Engineer: The target is an actinomycete RNA polymerase sigma-70 factor of the Sigma-E family: MDAAEERRFREFVSARSPALMRLAFLLTGGDQHAAEDLLQTALTRTVTRWRTVGAPEAYVRQVMYRQQVSWWRRHREAAVPEPPDRAAADGTDGVELRLVMRRALAKLTAKQRAVLVLRYYEDLPEAEVAGILGCSVGTVRSTAHRSLARLRQLAPELREPYMIFGEAKR

The starting binder is a nanobody, numbered sequentially along its chain: QVQLQESGGGLVQPGGSLRLSCAASGSVFFLYDIGWYRQPPGKQREWVATISFINNINYADSVKGRFAISRDNAKNTVYLQMNDLKPEDTAVYYCNADVAGKESWGQGTQVTVSS

Predicted complex (target, then binder):
């Protein structure tokens, strides 16, 4: 990588890491350390492909999705212990909901989180999610359905996807 | 592969200050997690501070409030500002760079705190 290429890559990373970290945080079920490792790994792989990727952010996102699913296959993700509960003032309802969201997402498998995040946070159509994850559209549809049903059982206050991910956009 | 070179060590009186530098060569330094470790005389190497590639900072309890880690990605350099130095801070200080589980270490710089 020459100096001009490295400068452009650094500018890309500086500009896009906040959004990519939010995605990594959601994909890992609210584990900040795992989210940092996920993004760092994806960016490291992007360095070697920098000259050939036409859409580097899309490539980084794809690497993160696939890495998280692959991690699950190797380690058989179990339910994560509940994080500490946080009592919040009424003016911080978003903070309290975020804690409930983190706890609920942590109890899903990596694949379930990926499907929910891609479908409802990234707002991608089922066919595109299927292509990203390397599975059928039917698998995406059934996984999304079961994952939402699971979340409703775990956290009834999170009945709709917008309650899980909020109104935050890029 | 990144290569690391520490500098800024020396002899200082108790209560004094030093700033260590860790200069890196190699591409994409800004993707690395950088840490400082130290090895006191006759003891095992111990962790001191870490700054992640997204600037999350952590310190060992023994140095909190006295040491400050920072990074300058334009200069490919990480700093450790050490204030209120004590004789127990005497050690060889090492810079460590980590990306995706691959570590690189510098040669170390001696810090001696002596009355």
């Amino acid at each position: 990588m020459d100096a001009a290429e490295e400068r452009r890559f650094r500018e890309f990373v500086s500009a896009r890491s906040p959004a990519l970290m939010r995605l990594a945080f959601l994909l890992t079920g609210g584990d900040q350390h795992a989210a940092e490792d996920l993004l760092q790994t994806a960016l490291t792989r992007t360095v070697t492909r920098w000259r050939t990727v036409g859409a580097p952010e899309a490539y980084v996102r794809q690497v993160m999705y696939r890495q998280q699913v692959s991690w699950w296959r190797r380690h058989r993700e179990a339910a994560v212990p509940e994080p500490p509960d946080r009592a919040a003032a009424d003016g911080t309802d978003g903070v309290e909901l975020r804690l409930v969201m983190r706890r609920a997402l942590a109890k899903l498998t990596a694949k379930q989180r990926a499907v929910l995040v891609l479908r409802y946070y990234e707002d991608l159509p089922e066919a595109e999610v299927a292509g990203i994850l390397g599975c059928s559209v039917g698998t995406v549809r059934s996984t999304a359905h079961r994952s939402l049903a699971r979340l409703r059982q775990l956290a009834p206050e999170l009945r709709e996807p917008y309650m899980i991910f909020g109104e935050a956009k890029r | 592969q990144v290569q690391l070179q520490e500098s800024g060590g020396g002899l200082v009186q108790p209560g004094g200050s030093l700033r260590l530098s860790c200069a890196a060569s190699g591409s994409v330094f800004f993707l690395y997690d950088i840490g400082w470790y130290r090895q006191p005389p006759g003891k095992q190497r111990e962790w001191v501070a870490t700054i992640s590639f997204i600037n999350n900072i952590n310190y060992a309890d023994s140095v909190k409030g006295r040491f400050a880690i920072s990074r300058d990605n334009a200069k490919n350099t990480v700093y450790l500002q050490m204030n209120d130095l004590k004789p127990e801070d005497t050690a060889v200080y090492y810079c460590n760079a980590d990306v995706a589980g691959k570590e690189s270490w510098g040669q170390g710089t001696q810090v001696t705190v002596s009355s």

Where do they meet?

Analyst: On target helices that present nonpolar Phe9, Val13, Met21, Leu39, Leu43 and Val47 alongside polar Glu36 and Gln40. All structures and binding outcomes here are computational estimates, and none has been measured.

Engineer: What happens with F30E and S52H in the binder?

Analyst: Phe30 rests against target Phe9, Arg10 and Val13, while Ser52 grazes target Glu36. Computed binding goes down sharply, and no reliable pose emerges. Putting a charge on a largely nonpolar patch is a likely cause, though histidine may contribute.

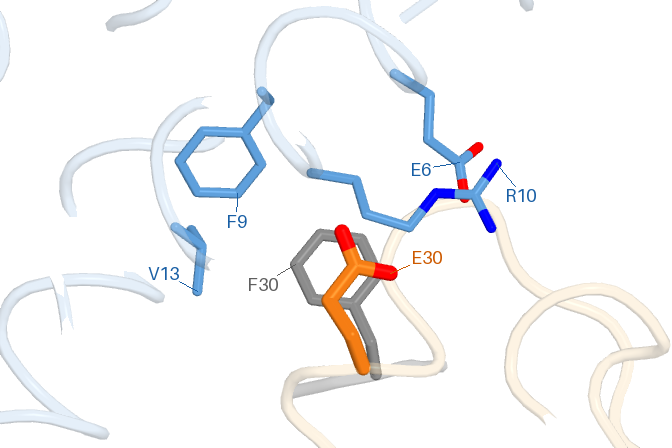
F30E overlaid on the parent pose, with the old side chain gray, the new one orange, and target Glu6, Phe9, Arg10 and Val13 blue. In every panel, a dashed line is a polar contact in that particular model; the text follows the consensus of the predictions, so the two can differ.

Engineer: And Y32E?

Analyst: Tyr32 only brushes target Gln40. The variant comes out far behind in the prediction and cannot be placed confidently. That marginal contact doesn't explain the loss; perhaps the ring supports CDR1.

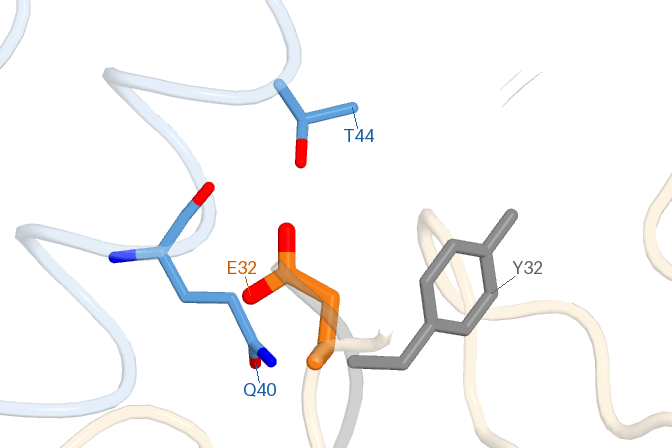
Y32E overlaid on the parent pose, near target Gln40 and Thr44.

Engineer: How about F30V with I54M?

Analyst: Phe30 covers target Phe9, Arg10 and Val13, and Ile54 meets target Met21 and Glu36. Predicted affinity is higher, so this becomes the parent sequence. Both new residues keep those partners, and Met54 adds target Ser17, although binder Ala100 loses its backbone hydrogen bond to target Gln40. Either hydrophobic replacement might fit better.

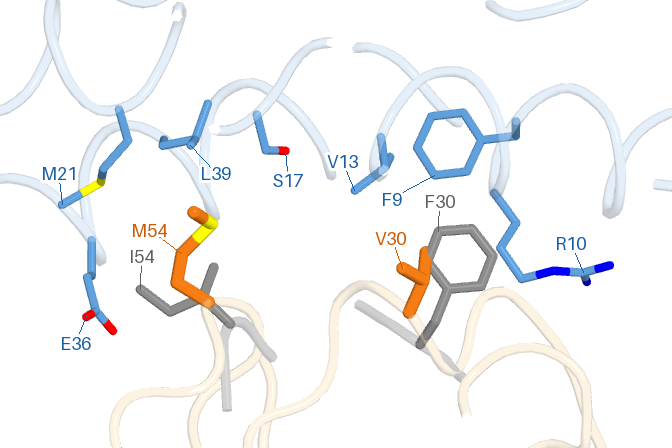
F30V and I54M with target Phe9, Arg10, Val13, Ser17, Met21 and Glu36.

Engineer: What do G26R and N56L do?

Analyst: Gly26 skims target Glu6, and Asn56 hydrogen-bonds to target Glu36. This is expected to be a weaker binder. Arg26 gains nothing, and Leu56 only grazes target His33 and Glu36. Leucine's side chain cannot hydrogen-bond, which may account for the cost.

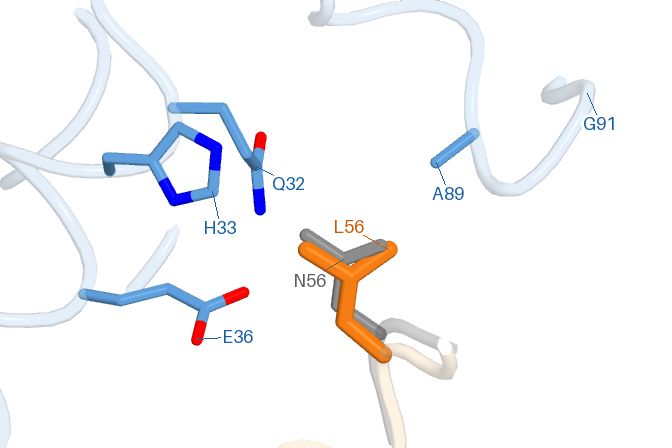
N56L near target Gln32, His33 and Glu36.

Engineer: And F53V with M54N?

Analyst: Phe53 lies against target Glu36, Leu39 and Gln40, and Met54 against target Ser17, Met21 and Glu36. Predicted affinity is much lower, with no dependable pose. Shrinking one side chain and making its neighbor polar probably strips away CDR2's hydrophobic packing.

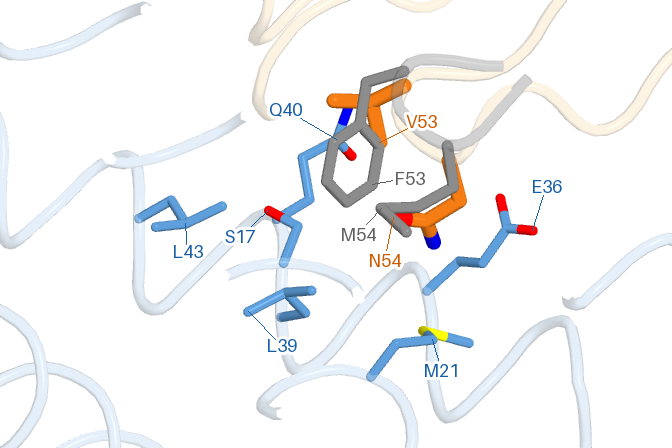
F53V and M54N overlaid on the parent pose, near target Met21, Glu36, Leu39 and Gln40.

Engineer: What about D98N alone?

Analyst: Asp98 has marginal contact with target Gln40. Computed binding goes down. Asn98 is equally peripheral, while binder Val30 loses its packing against target Phe9, so the effect may be indirect.

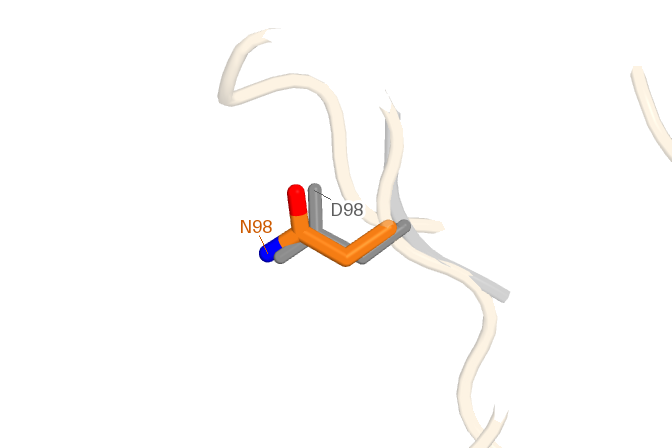
D98N, with no target residue close enough to draw.

Engineer: How does N56D fare?

Analyst: Asn56 hydrogen-bonds to target Glu36. The mutation is predicted to destabilize the complex greatly. Asp56 puts a negative charge close to that glutamate, and the pose shifts. Since the side chain hardly changes size, trading a hydrogen-bond donor for a repelling charge is the likely cause.

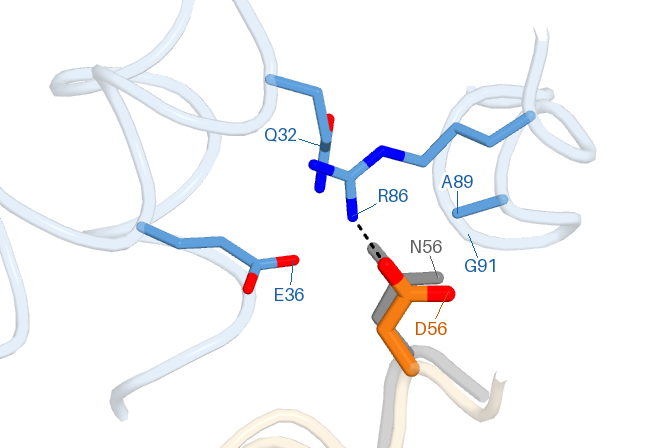
N56D near target Gln32, Glu36 and Arg86.

Engineer: And L31S with V99T?

Analyst: Leu31 nestles among target Phe9, Leu43 and Thr44, and its backbone hydrogen-bonds to target Gln40, which binder Val99 also touches. Computed binding drops steeply, leaving no trustworthy pose. Both mutations introduce hydroxyls where nonpolar packing probably matters.

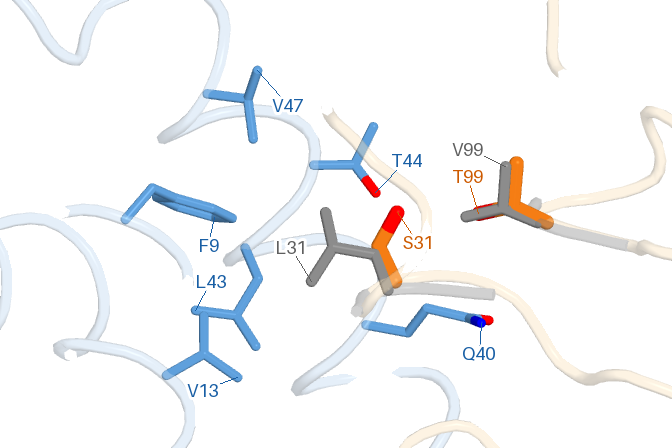
L31S and V99T overlaid on the parent pose, near target Phe9, Gln40, Leu43 and Thr44.

Engineer: What follows from D33E and F53Y?

Analyst: Asp33 hydrogen-bonds to target Gln40, and Phe53 contacts target Glu36, Leu39 and Gln40. The pair comes out far behind in the prediction, its placement uncertain. A longer acid might approach target Glu36, or tyrosine's hydroxyl might fit poorly.

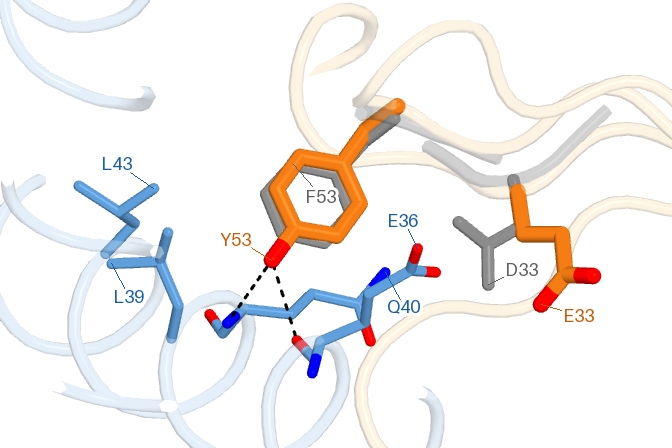
D33E and F53Y with target Glu36, Leu39, Gln40 and Leu43.

Engineer: What about L31V by itself?

Analyst: Leu31 reaches target Phe9, Leu43 and Thr44, with its backbone bonded to target Gln40. The variant is expected to be a much weaker binder and has no reliable pose. Valine is still hydrophobic, so leucine's length and shape seem to matter.

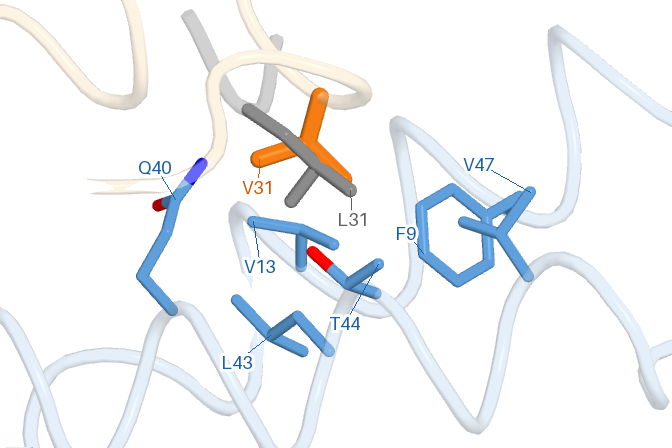
L31V with target Phe9, Gln40, Leu43 and Thr44.

Engineer: And F53S?

Analyst: The Phe53 ring spans target Glu36, Leu39 and Gln40. Predicted affinity is far lower, and the binder's position becomes uncertain. This lone mutation suggests that the ring supplies packing a small polar residue cannot replace.

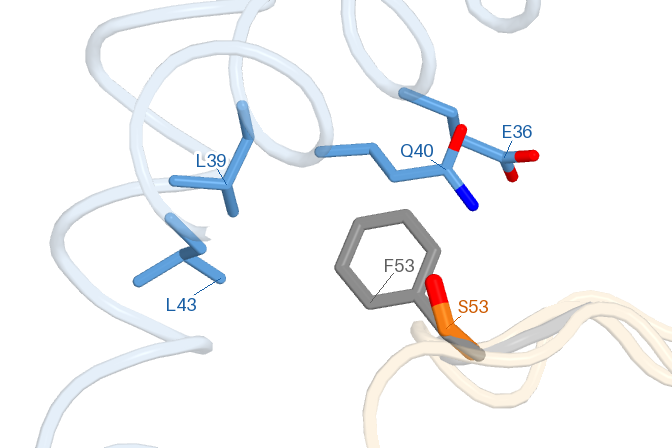
F53S with target Glu36, Leu39, Gln40 and Leu43.

Engineer: What does N58F do?

Analyst: Asn58 has no consistent contact with the target. The mutation is predicted to destabilize the complex. Phe58 finds no steady partner either, so the contacts leave this unexplained.

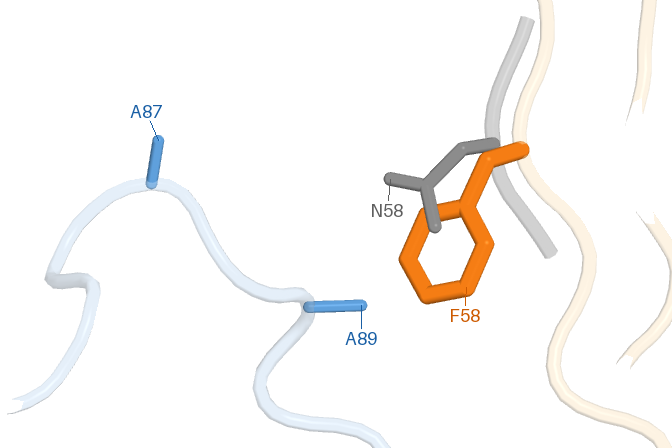
N58F with target Ala87 and Ala89.

Engineer: How about V28H with N56Y?

Analyst: Val28 touches target Phe9 and Val47, and Asn56 hydrogen-bonds to target Glu36. Computed binding is essentially unchanged, so the parent sequence stays. His28 contacts target Met1 and Val47 and hydrogen-bonds to target Glu6. Tyr56 leans on target Glu36 without the hydrogen bond, while binder Met54 loses its packing there. Gains and losses may cancel.

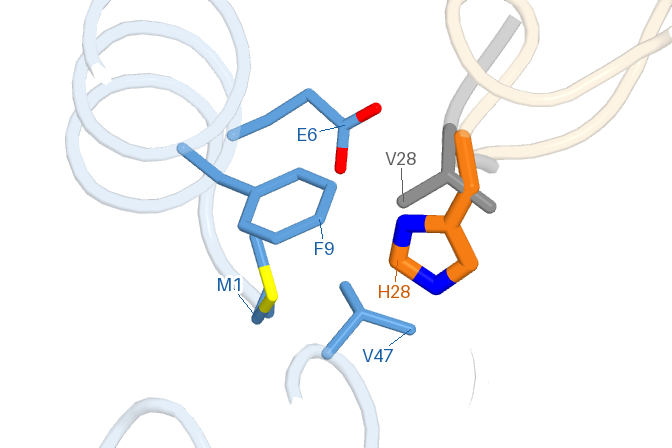
V28H with target Met1, Glu6, Phe9 and Val47.

Engineer: And I57N with A100S?

Analyst: Ile57 has no steady target partner, and Ala100 just brushes target Gln40. This variant comes out behind in the prediction. Ser100 gains a backbone hydrogen bond to that glutamine and Asn57 stays unengaged, so the contacts don't account for the decline.

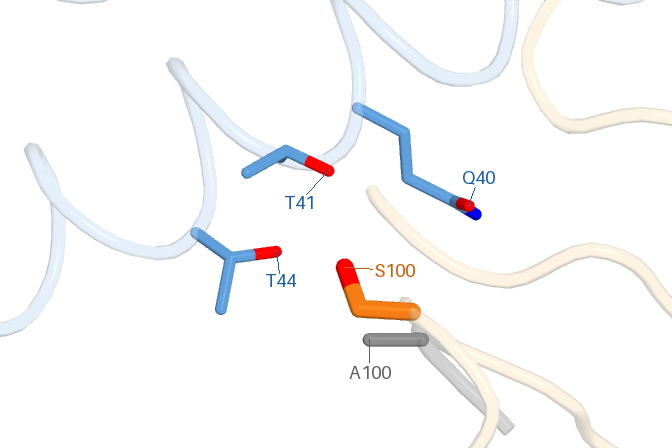
A100S with target Gln40, Thr41 and Thr44.

Engineer: What happens with M54V and A100V?

Analyst: Met54 meets target Ser17, Met21 and Glu36, while Ala100 grazes target Gln40. Computed binding goes up, and both mutations join the parent sequence. Val54 keeps target Met21 and Glu36, Val100 packs against target Gln40 and bonds to it through the backbone, and binder Phe53 now reaches target Leu43. The added packing plausibly helps, though neither mutation can be credited alone.

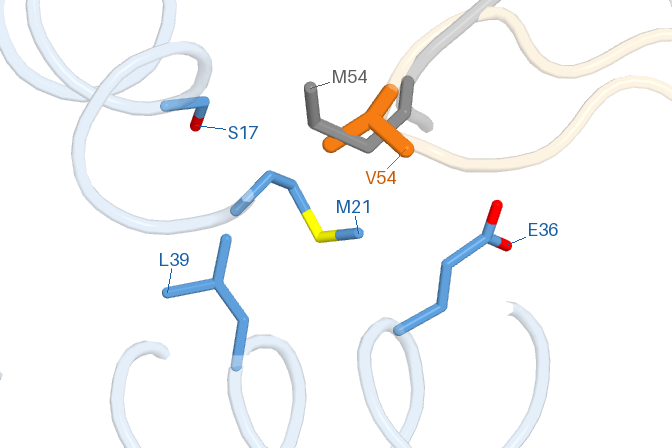
M54V with target Ser17, Met21, Glu36 and Leu39.

Engineer: And D33N?

Analyst: Asp33 hydrogen-bonds to target Gln40 and sits near the negatively charged target Glu36. The mutation is predicted to stabilize the complex and is kept. Asn33 only skims target Gln40, but binder Asp98 gains a backbone hydrogen bond there. Relieving charge repulsion probably outweighs the lost bond.

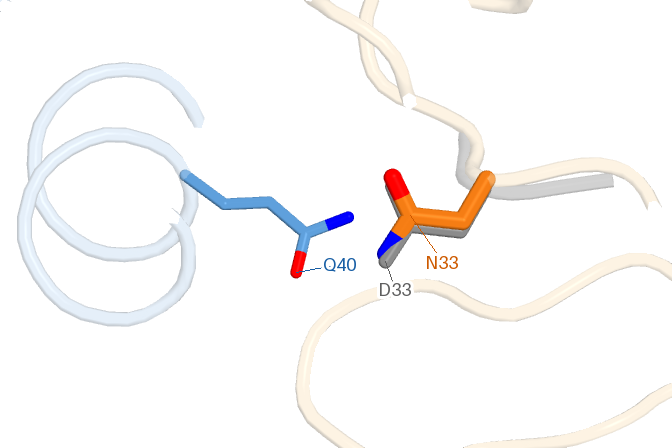
D33N with target Gln40.

Engineer: Which design is best overall?

Analyst: The one carrying F30V, D33N, I54V and A100V, which has a confidently modelled interface and much higher predicted affinity than the start: QVQLQESGGGLVQPGGSLRLSCAASGSVFVLYNIGWYRQPPGKQREWVATISFVNNINYADSVKGRFAISRDNAKNTVYLQMNDLKPEDTAVYYCNADVVGKESWGQGTQVTVSS

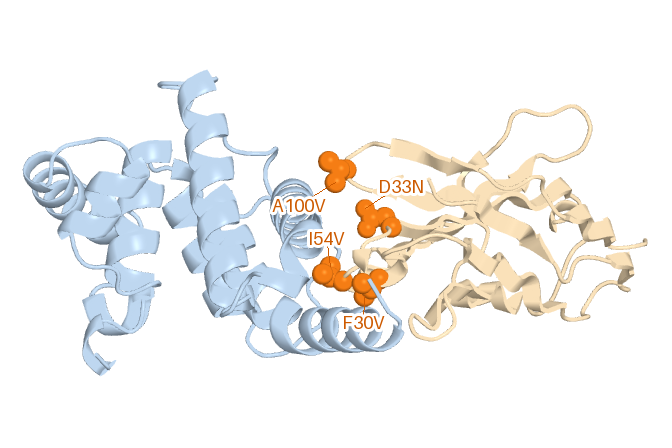
The final complex, with the target pale blue, the binder pale orange and side chains that differ from the start as orange spheres.

Engineer: So what does this target want from a binder?

Analyst: The predictions favor hydrophobic anchors of particular shapes: binder Leu31 against target Phe9, Leu43 and Thr44, and binder Phe53 across target Glu36, Leu39, Gln40 and Leu43. Binder positions 30 and 54 accept different nonpolar side chains, with valine sufficient at both. Around target Gln40, the favored design uses backbone hydrogen bonds from binder positions 31, 98 and 100, plus packing from its Val99 and Val100. Near target Glu36, the predictions favor neutral polar binder residues, such as Asn33 and the hydrogen-bonding Ser52 and Asn56.

They argue against acids at binder positions 32, 33, 56 and probably 30, and against shrinking Leu31 or Phe53. Binder Tyr32, Asn58 and Asp98 also look worth keeping, since replacing each lowers computed binding despite little direct contact at the time.